The target is a bacterial PIN domain protein, from a family best known for cleaving RNA. The sequence used here may be a single domain of a larger protein.

Target sequence: MKILVDANIALDVLLQRQSFYVSATKVLGLSKGGIELFISASTITDIYYIVRRGLKSKETAIALLKNLLTSVDIAAVTGSEIRQAIDLEWSDFEDAVQYATGENIAVDYIVTRNTSDYTSAALPVVTPDELLGIIISNA

Starting binder, a 116-residue nanobody (VHH): EVQLVESGGGLVQAGGSLRLFCAASGFTFRDYVIAWLRQAPGKRREWVALINEEGNPSYADSVKDRFTISRDNAKNTVSLQMNSLKPEDTAIYFCARHESPYSALWGQGTQVTVSS

A model of the two together, with the target as the first chain:
């Protein structure tokens, strides 16, 4: 099973965001059971920027990214994904890039807190708790 | 000993309602993600509804707006209110506690049969 993880799921863990941290930690913990977690390369740069700004420490941001990458793999974002995203003409271009990335590596799910951002997607888009329901059904 | 016991299953006509209960012994529901799942004959198990540690519910699309999951911490129970039942809702319904990372503690299930 391959899962593309939205930036906010990762940020919920790294910044310990109240109300979201527990669910997001369960999503990242799925890597220990052989589920392949991916974050797109463009999302990794966004996470670095947000964490560095939020915690005001380059060293802390890098350390948190290193720890994140023990649980997730980076999905490449190339000209192919960008051209696909342009052709989708979604109102949120960055979401279109994430969708194209997920399609090109054949993910089974995109996990995000806000599934309404992906209403035009053919790929299944689920919340952390919906994903957990799916994992429980396979247990 | 830690156990989950489902109850409230039965035969009901299409359009009817039924309420399922899951009772825990040996642990407190408050601290766990609890799910209802169902399995129809010859089908894979599918999740139906889930309530997280914060009391927030989630539902599968097939039951959204018809089913309501709730938790009663005083009675240490979780319930599933099922309204507007359809023949395709016929299944064995299971209560499950999520075990991190990939296991679940299961109840024995309760049969729900919806006749036309």
């Amino acid at each position: 099973m391959k899962i593309l993880v939205d930036a906010n799921i990762a940020l919920d863990v790294l910044l310990q965001r109240q109300s979201f941290y527990v669910s997001a930690t369960k999503v990242l913990g799925l890597s220990k059971g052989g589920i392949e977690l991916f974050i797109s390369a463009s999302t990794i740069t966004d996470i670095y920027y947000i964490v560095r700004r939020g915690l005001k420490s380059k060293e802390t941001a890098i350390a948190l990214l290193k720890n994140l990458l023990t649980s997730v793999d980076i999905a490449a974002v190339t000209g192919s994904e960008i051209r696909q995203a342009i052709d989708l003409e979604w109102s949120d271009f960055e979401d279109a890039v994430q969708y194209a990335t997920g399609e090109n590596i054949a993910v089974d799910y995109i996990v995000t807190r806000n599934t309404s951002d992906y209403t035009s997607a053919a790929l299944p888009v689920v919340t952390p708790d919906e994903l957990l329901g799916i994992i429980i059904s396979n247990a | 000993e830690v156990q989950l016991v489902e109850s409230g299953g039965g035969l009901v006509q299409a359009g009817g309602s039924l309420r399922l209960f899951c009772a825990a012994s040996g642990f407190t529901f408050r601290d766990y993600v609890i799910a209802w799942l169902r399995q129809a004959p010859g089908k894979r198990r599918e999740w139906v509804a889930l309530i997280n540690e914060e009391g927030n519910p989630s539902y599968a699309d097939s039951v959204k707006d018809r089913f309501t999951i709730s938790r009663d911490n005083a009675k240490n129970t979780v319930s599933l209110q099922m309204n507007s039942l359809k023949p395709e809702d016929t299944a064995i319904y299971f209560c499950a506690r999520h075990e991190s990372p990939y296991s679940a503690l299961w109840g024995q299930g309760t049969q729900v049969t919806v006749s036309s």

The site was mostly helical, covering target residues from V22 to G33 and from D129 to N138, with loop residues at its edges. It offered hydrophobic side chains (L30, L132, I134, I135, I136) beside charged ones (K26, D129, E130). Numbering runs sequentially along each chain and follows no antibody scheme. The structures were modeled and the outcomes computed, so every effect on binding is a prediction.

## Mutant 1: L50H and S58W

In the binder's CDR2, L50 rested against target D129 and L132, while S58 only grazed D129 and E130. The double mutant scored far below the starting design, which was kept. It could not be placed on the target with confidence. A polar ring at 50 may have spoiled a hydrophobic contact, or tryptophan may have crowded the helix; the two effects could not be separated.

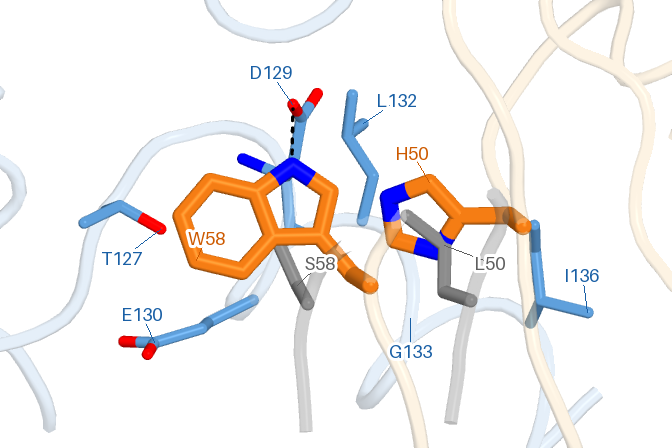
L50H and S58W near target D129, E130 and L132, with old side chains in gray, new ones in orange and target residues in blue. Throughout, dashed lines are the polar contacts of just the one model drawn; the text follows the consensus of the predictions, so the two can differ.

## Mutant 2: S58T

Binder S58, on the fringe of target D129 and E130, was changed alone. The mutant scored about level with the starting design and was not carried forward. Threonine lay against both acids and hydrogen-bonded to D129. Its extra methyl group evidently fitted, but the added contacts brought no predicted advantage.

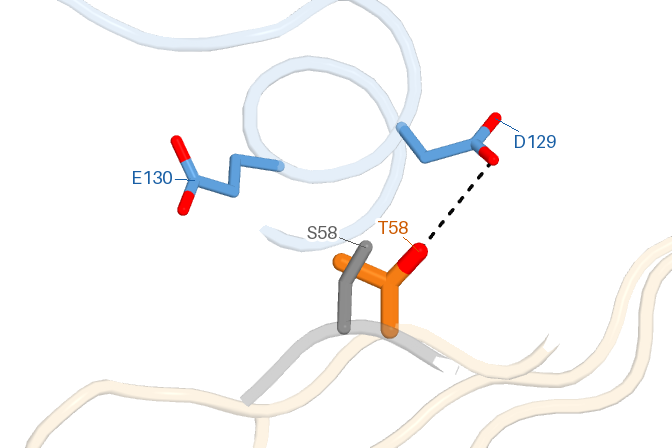
S58T beside target D129 and E130.

## Mutant 3: H98Y

H98, in the binder's CDR3, sat against target L132 and I136. Tyrosine here made a better predicted binder, and this became the best design so far. Y98 kept both contacts and also reached target K26, although binder Y102 lost touch with target I35. The larger ring probably covered the hydrophobic patch more fully while meeting the lysine's long side chain.

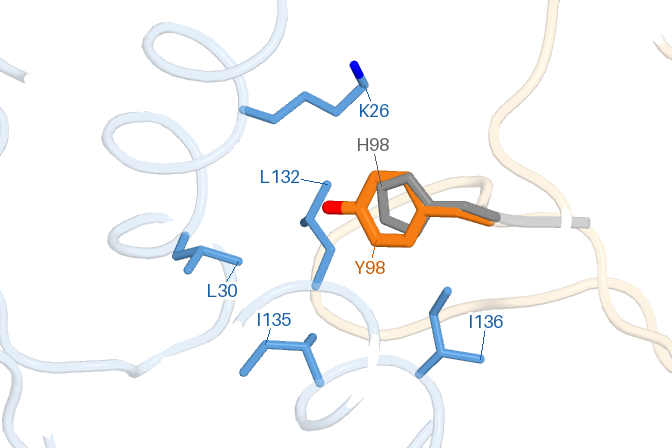
H98Y among target K26, L132 and I136.

## Mutant 4: E53W and A104M

Binder E53 in CDR2 formed a salt bridge with target K26, and A104 in CDR3 brushed target I136 and A139. With both replaced, the design fell far below the best so far. No reliable binding arrangement emerged. Tryptophan cannot supply the negative charge that paired with K26, a plausible cause, though the longer methionine may also have interfered.

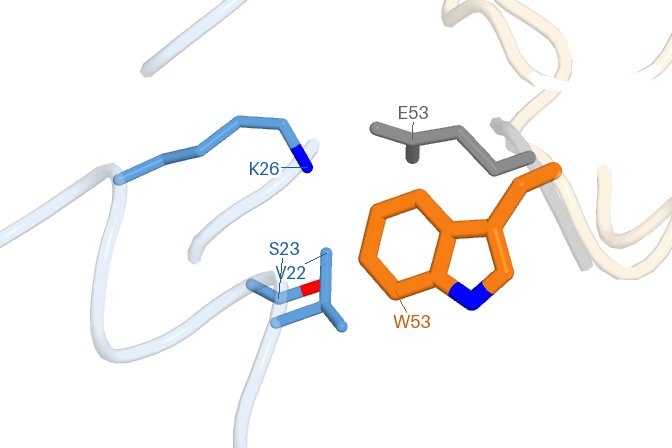
E53W near target V22, S23 and K26, with the mutant laid onto the earlier design's pose.

## Mutant 5: A96S and P101R

Both mutations lay in CDR3, where A96 made slight contact with target I136 and P101 nestled against target L30 and G33. The result was a much poorer predicted binder. S96 remained marginal, while R101 kept proline's partners and added contact with target K32, including a hydrogen bond to its backbone. These contacts did not explain the drop. Losing proline may have loosened the loop, or serine may have disturbed its base.

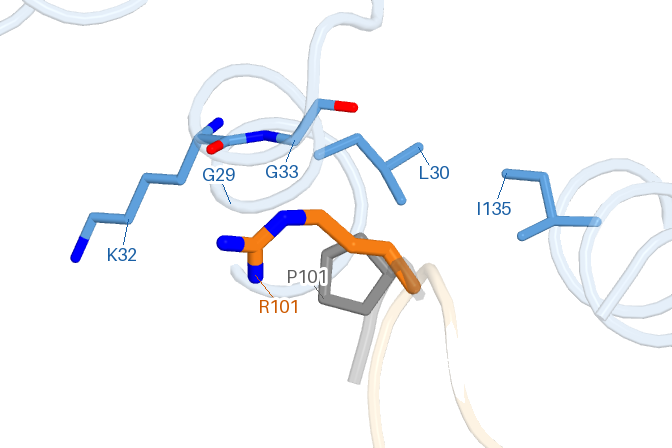
P101R near target L30, K32 and G33.

## Mutant 6: L50R and Y98F

Binder L50 touched target D129 and L132, and Y98 spanned K26, L132 and I136. This pair scored far below the best design so far, and its position on the target was uncertain. Phenylalanine removed only a hydroxyl, whereas arginine put a long, charged chain beside hydrophobic surface. L50R was therefore the likelier cause despite the nearby acid, although neither mutation was tested alone.

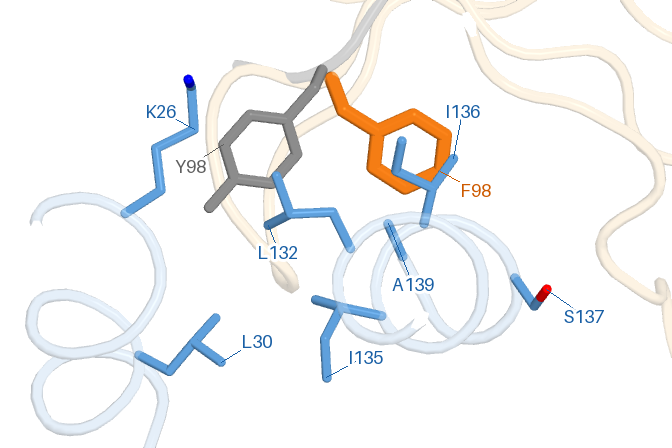
Y98F near target K26, L132 and I136, with the mutant laid onto the earlier design's pose.

## Mutant 7: A35D and E53W

A35 in the binder's CDR1 lay just within reach of target I136, and E53 paired with target K26. Predicted binding was far poorer after these mutations, with no dependable model of the complex. Both mutants carrying E53W had now fared this way, pointing toward the salt bridge. Placing a charged aspartate near I136 could have been costly too.

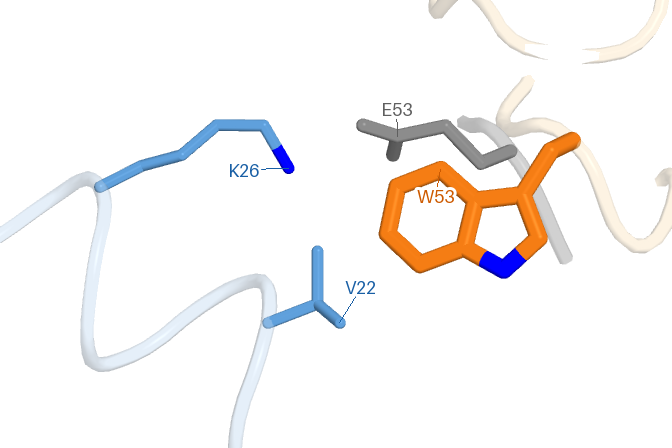
E53W near target V22 and K26, with the mutant laid onto the earlier design's pose.

## Mutant 8: L50V and N52Q

In CDR2, L50 leaned on target D129 and L132, and N52 hydrogen-bonded to D129. The mutant scored below the best design so far. Q52 bonded to both K26 and D129, but V50 only skimmed the helix. Binder S58 gained a hydrogen bond to D129 and A35 met I136, while Y102 slipped off target G33. The new polar contacts may not have made up for the shorter side chain at 50.

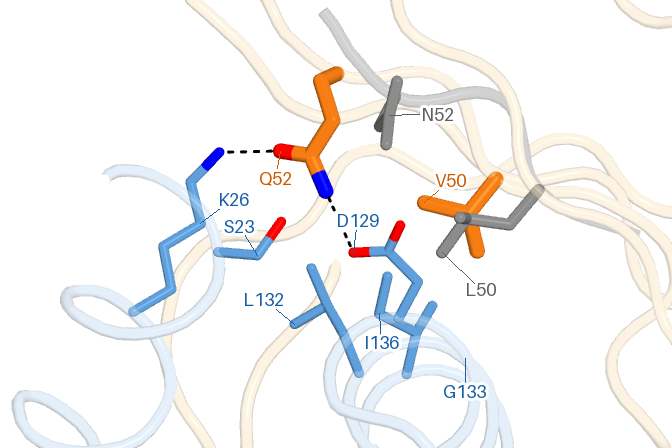
L50V and N52Q near target K26, D129, L132 and G133.

## Mutant 9: L50N and Y98E

Binder L50 and Y98 shared target L132 as a partner, with L50 also touching D129 and Y98 touching K26 and I136. Replacing both gave a far poorer predicted binder. It had no well-defined placement on the target. Two polar side chains probably left the hydrophobic patch badly covered, whatever attraction glutamate might have had for K26.

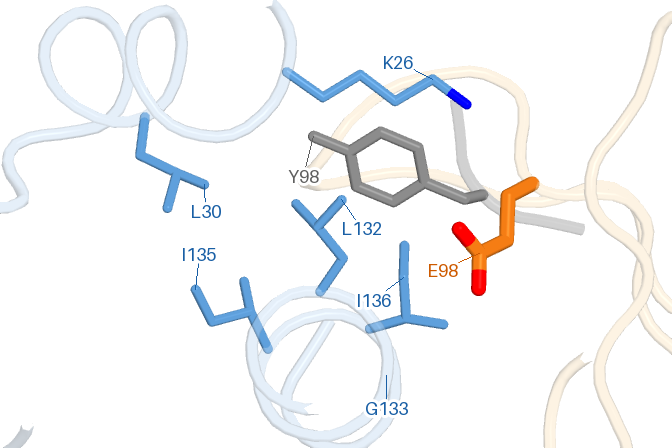
Y98E near target K26, L132 and I136.

## Mutant 10: V33F and S58T

In the best design so far, V33 of CDR1 touched target K26, and S58 grazed D129 and E130. The mutant scored above that design and replaced it. F33 lay across target D129, L132 and I136, and T58 met E130. Binder L50, E53 and E54 picked up contacts with target G133, V22 and S19, respectively. Since S58T alone had made little difference earlier, the gain probably came from phenylalanine filling space over the hydrophobic patch.

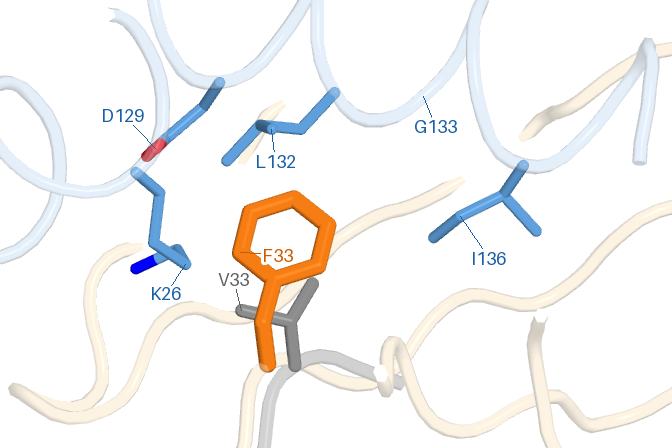
V33F near target K26, D129, L132 and I136.

## Mutant 11: T58W and Y102I

Binder T58 rested on target E130, and Y102 in CDR3 on target G33. These mutations left the design far below the best so far, with no trustworthy bound structure. As in mutant 1, tryptophan at 58 may have been too bulky for a place that accepted serine and threonine. A contribution from Y102I could not be excluded.

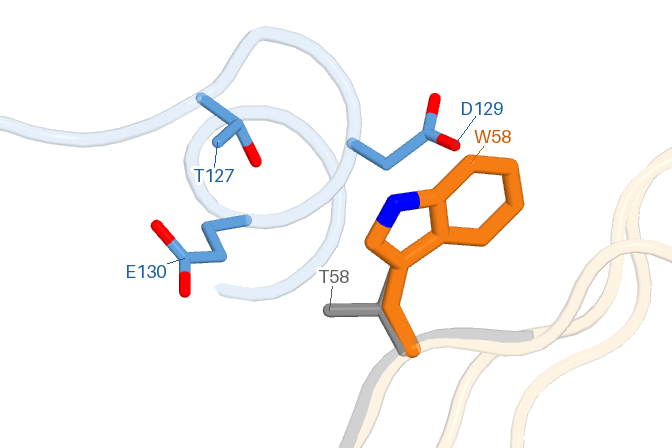
T58W near target T127, D129 and E130, with the mutant laid onto the earlier design's pose.

## Mutant 12: P57I and Y102R

P57 in CDR2 had no lasting contact with the target, while Y102 lay against target G33. The pair produced a better predicted binder, and both mutations were carried forward. I57 also stayed out of steady contact. R102 touched G33 and hydrogen-bonded to its backbone, and binder N52 settled more closely against target D129. Arginine's long, hydrogen-donating side chain may have suited the exposed helix end, but P57I could have helped indirectly by reshaping CDR2.

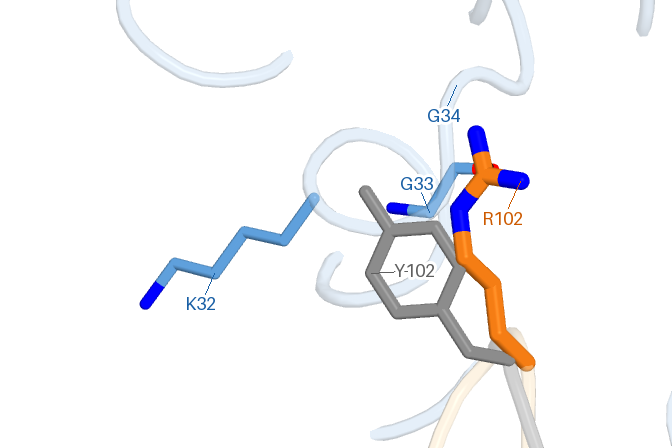
Y102R beside target K32, G33 and G34.

## Mutant 13: N52H and R102K

Binder N52 hydrogen-bonded to target D129, and R102 to the backbone of target G33. The mutant scored roughly even with the best design so far, which stayed in place. H52 formed hydrogen bonds with S23, K26 and D129, while K102 touched G33 without the backbone bond. Nearby contacts also shifted, with binder F33 trading D129 for K26 and W47 leaving I134. Gains and losses may have cancelled, or both positions may simply have been tolerant.

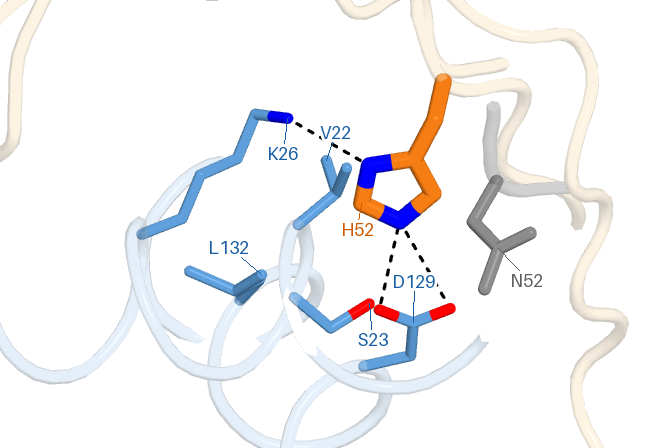
N52H near target S23, K26 and D129.

## Mutant 14: Y98N and P101G

Within CDR3, Y98 covered target K26, L132 and I136, and P101 sat against L30 and G33. Shrinking both yielded a poorer predicted binder. N98 hydrogen-bonded to K26 and kept I136 but lost L132, and G101 made only glancing contacts. Binder L50, T58 and W106 each lost a partner too, though R102 reached target I35. Reduced hydrophobic coverage and a more flexible loop were both plausible causes.

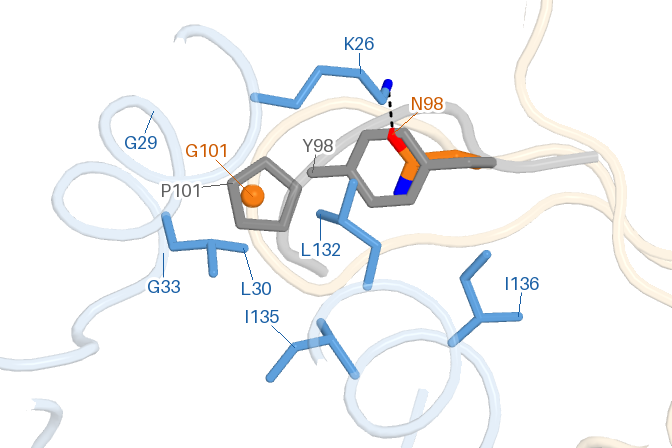
Y98N and P101G near target K26, L30, G33, L132 and I136.

## Mutant 15: F33L and R102Q

Binder F33 lay across target D129, L132 and I136, and R102 bonded to the backbone of target G33. Predicted binding was little changed, and neither mutation was kept. L33 retained L132 and I136 and exchanged D129 for K26, while Q102 touched G33 without a hydrogen bond. Binder L50 and N52 both left D129, with N52 bonding to S23 instead. Leucine apparently covered the patch adequately, and the backbone bond at 102 looked dispensable.

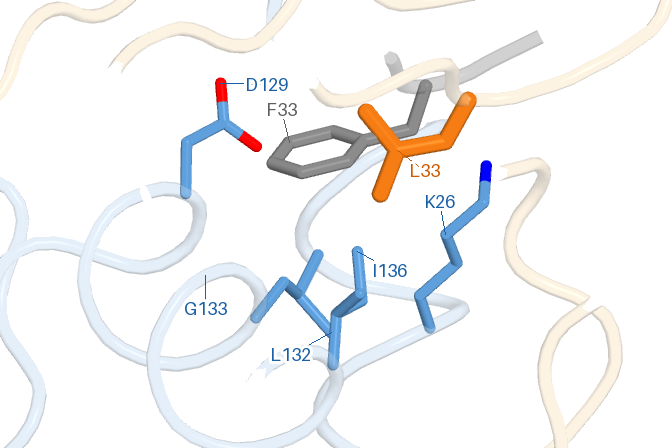
F33L near target K26, D129, L132 and I136.

## Mutant 16: A96Y

A96, at the base of the binder's CDR3, only brushed target I136. With tyrosine there, the design scored below the best so far. Y96 made fuller contact with I136, and binder F33 gained target K26, so the contacts alone did not account for the decline. The ring may have crowded the binder side chains already gathered around I136.

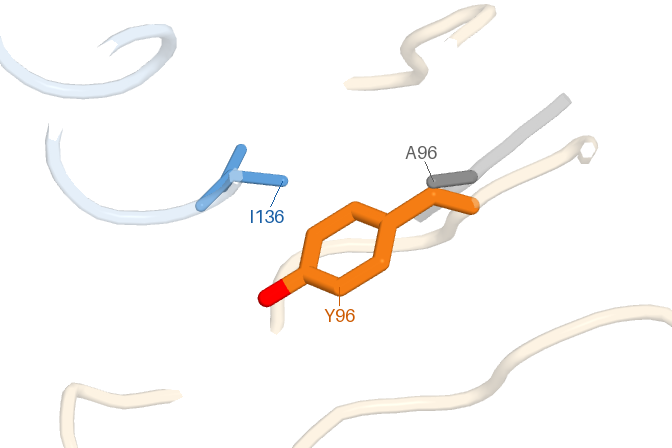
A96Y beside target I136.

## Mutant 17: F33I and L50M

Binder F33 contacted target D129, L132 and I136, and L50 contacted D129 and G133. This mutant was a far poorer predicted binder than the best design so far. M50 kept leucine's partners, but I33 touched only K26. Binder N52 lost D129, and T58 moved from E130 to D129. Isoleucine, branched near the backbone like the original valine, may have been unable to cover the patch as phenylalanine and leucine did. Methionine's share in the decline remained unknown.

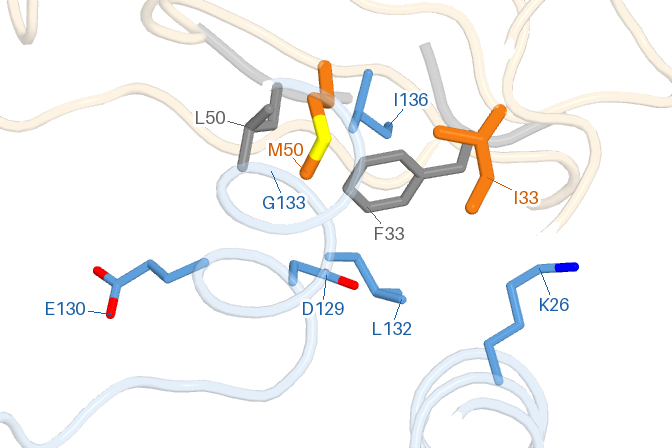
F33I and L50M near target K26, D129, L132, G133 and I136.

## What this target wants

The best design overall was mutant 12, carrying V33F, P57I, S58T, H98Y and Y102R. It scored far above the starting design, and its interface was predicted with confidence.

Final sequence: EVQLVESGGGLVQAGGSLRLFCAASGFTFRDYFIAWLRQAPGKRREWVALINEEGNITYADSVKDRFTISRDNAKNTVSLQMNSLKPEDTAIYFCARYESPRSALWGQGTQVTVSS

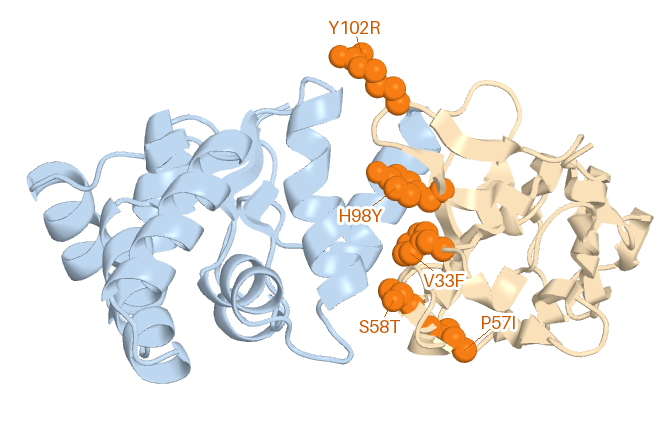
The whole final complex, with the target in pale blue, the binder in pale orange and side chains that differ from the start as orange spheres.

The predictions favored hydrophobic coverage of target L132 and I136, supplied by tyrosine at binder position 98 and phenylalanine or leucine at 33. Framework residues L37, W47 and W106 lay along the same helix, and R45 hydrogen-bonded to the backbone of target S137 and A139; none of these was varied.

Around that core, the predictions favored keeping binder E53 opposite target K26, P101 against L30 and G33, and L50 against D129 and G133. Every mutant that replaced one of them scored lower, though always with a second mutation present. Binder position 52 accepted asparagine or histidine as a hydrogen-bonding partner, 58 accepted a small hydroxyl side chain, and 102 accepted arginine, lysine or glutamine.

The computed results argued against tyrosine at binder position 96 and, less directly, against tryptophan at 53 or 58, polar or charged residues at 50, and asparagine or glutamate at 98. Extra hydrogen bonds often brought no predicted gain, and the favored designs kept the hydrophobic patch covered without crowding it.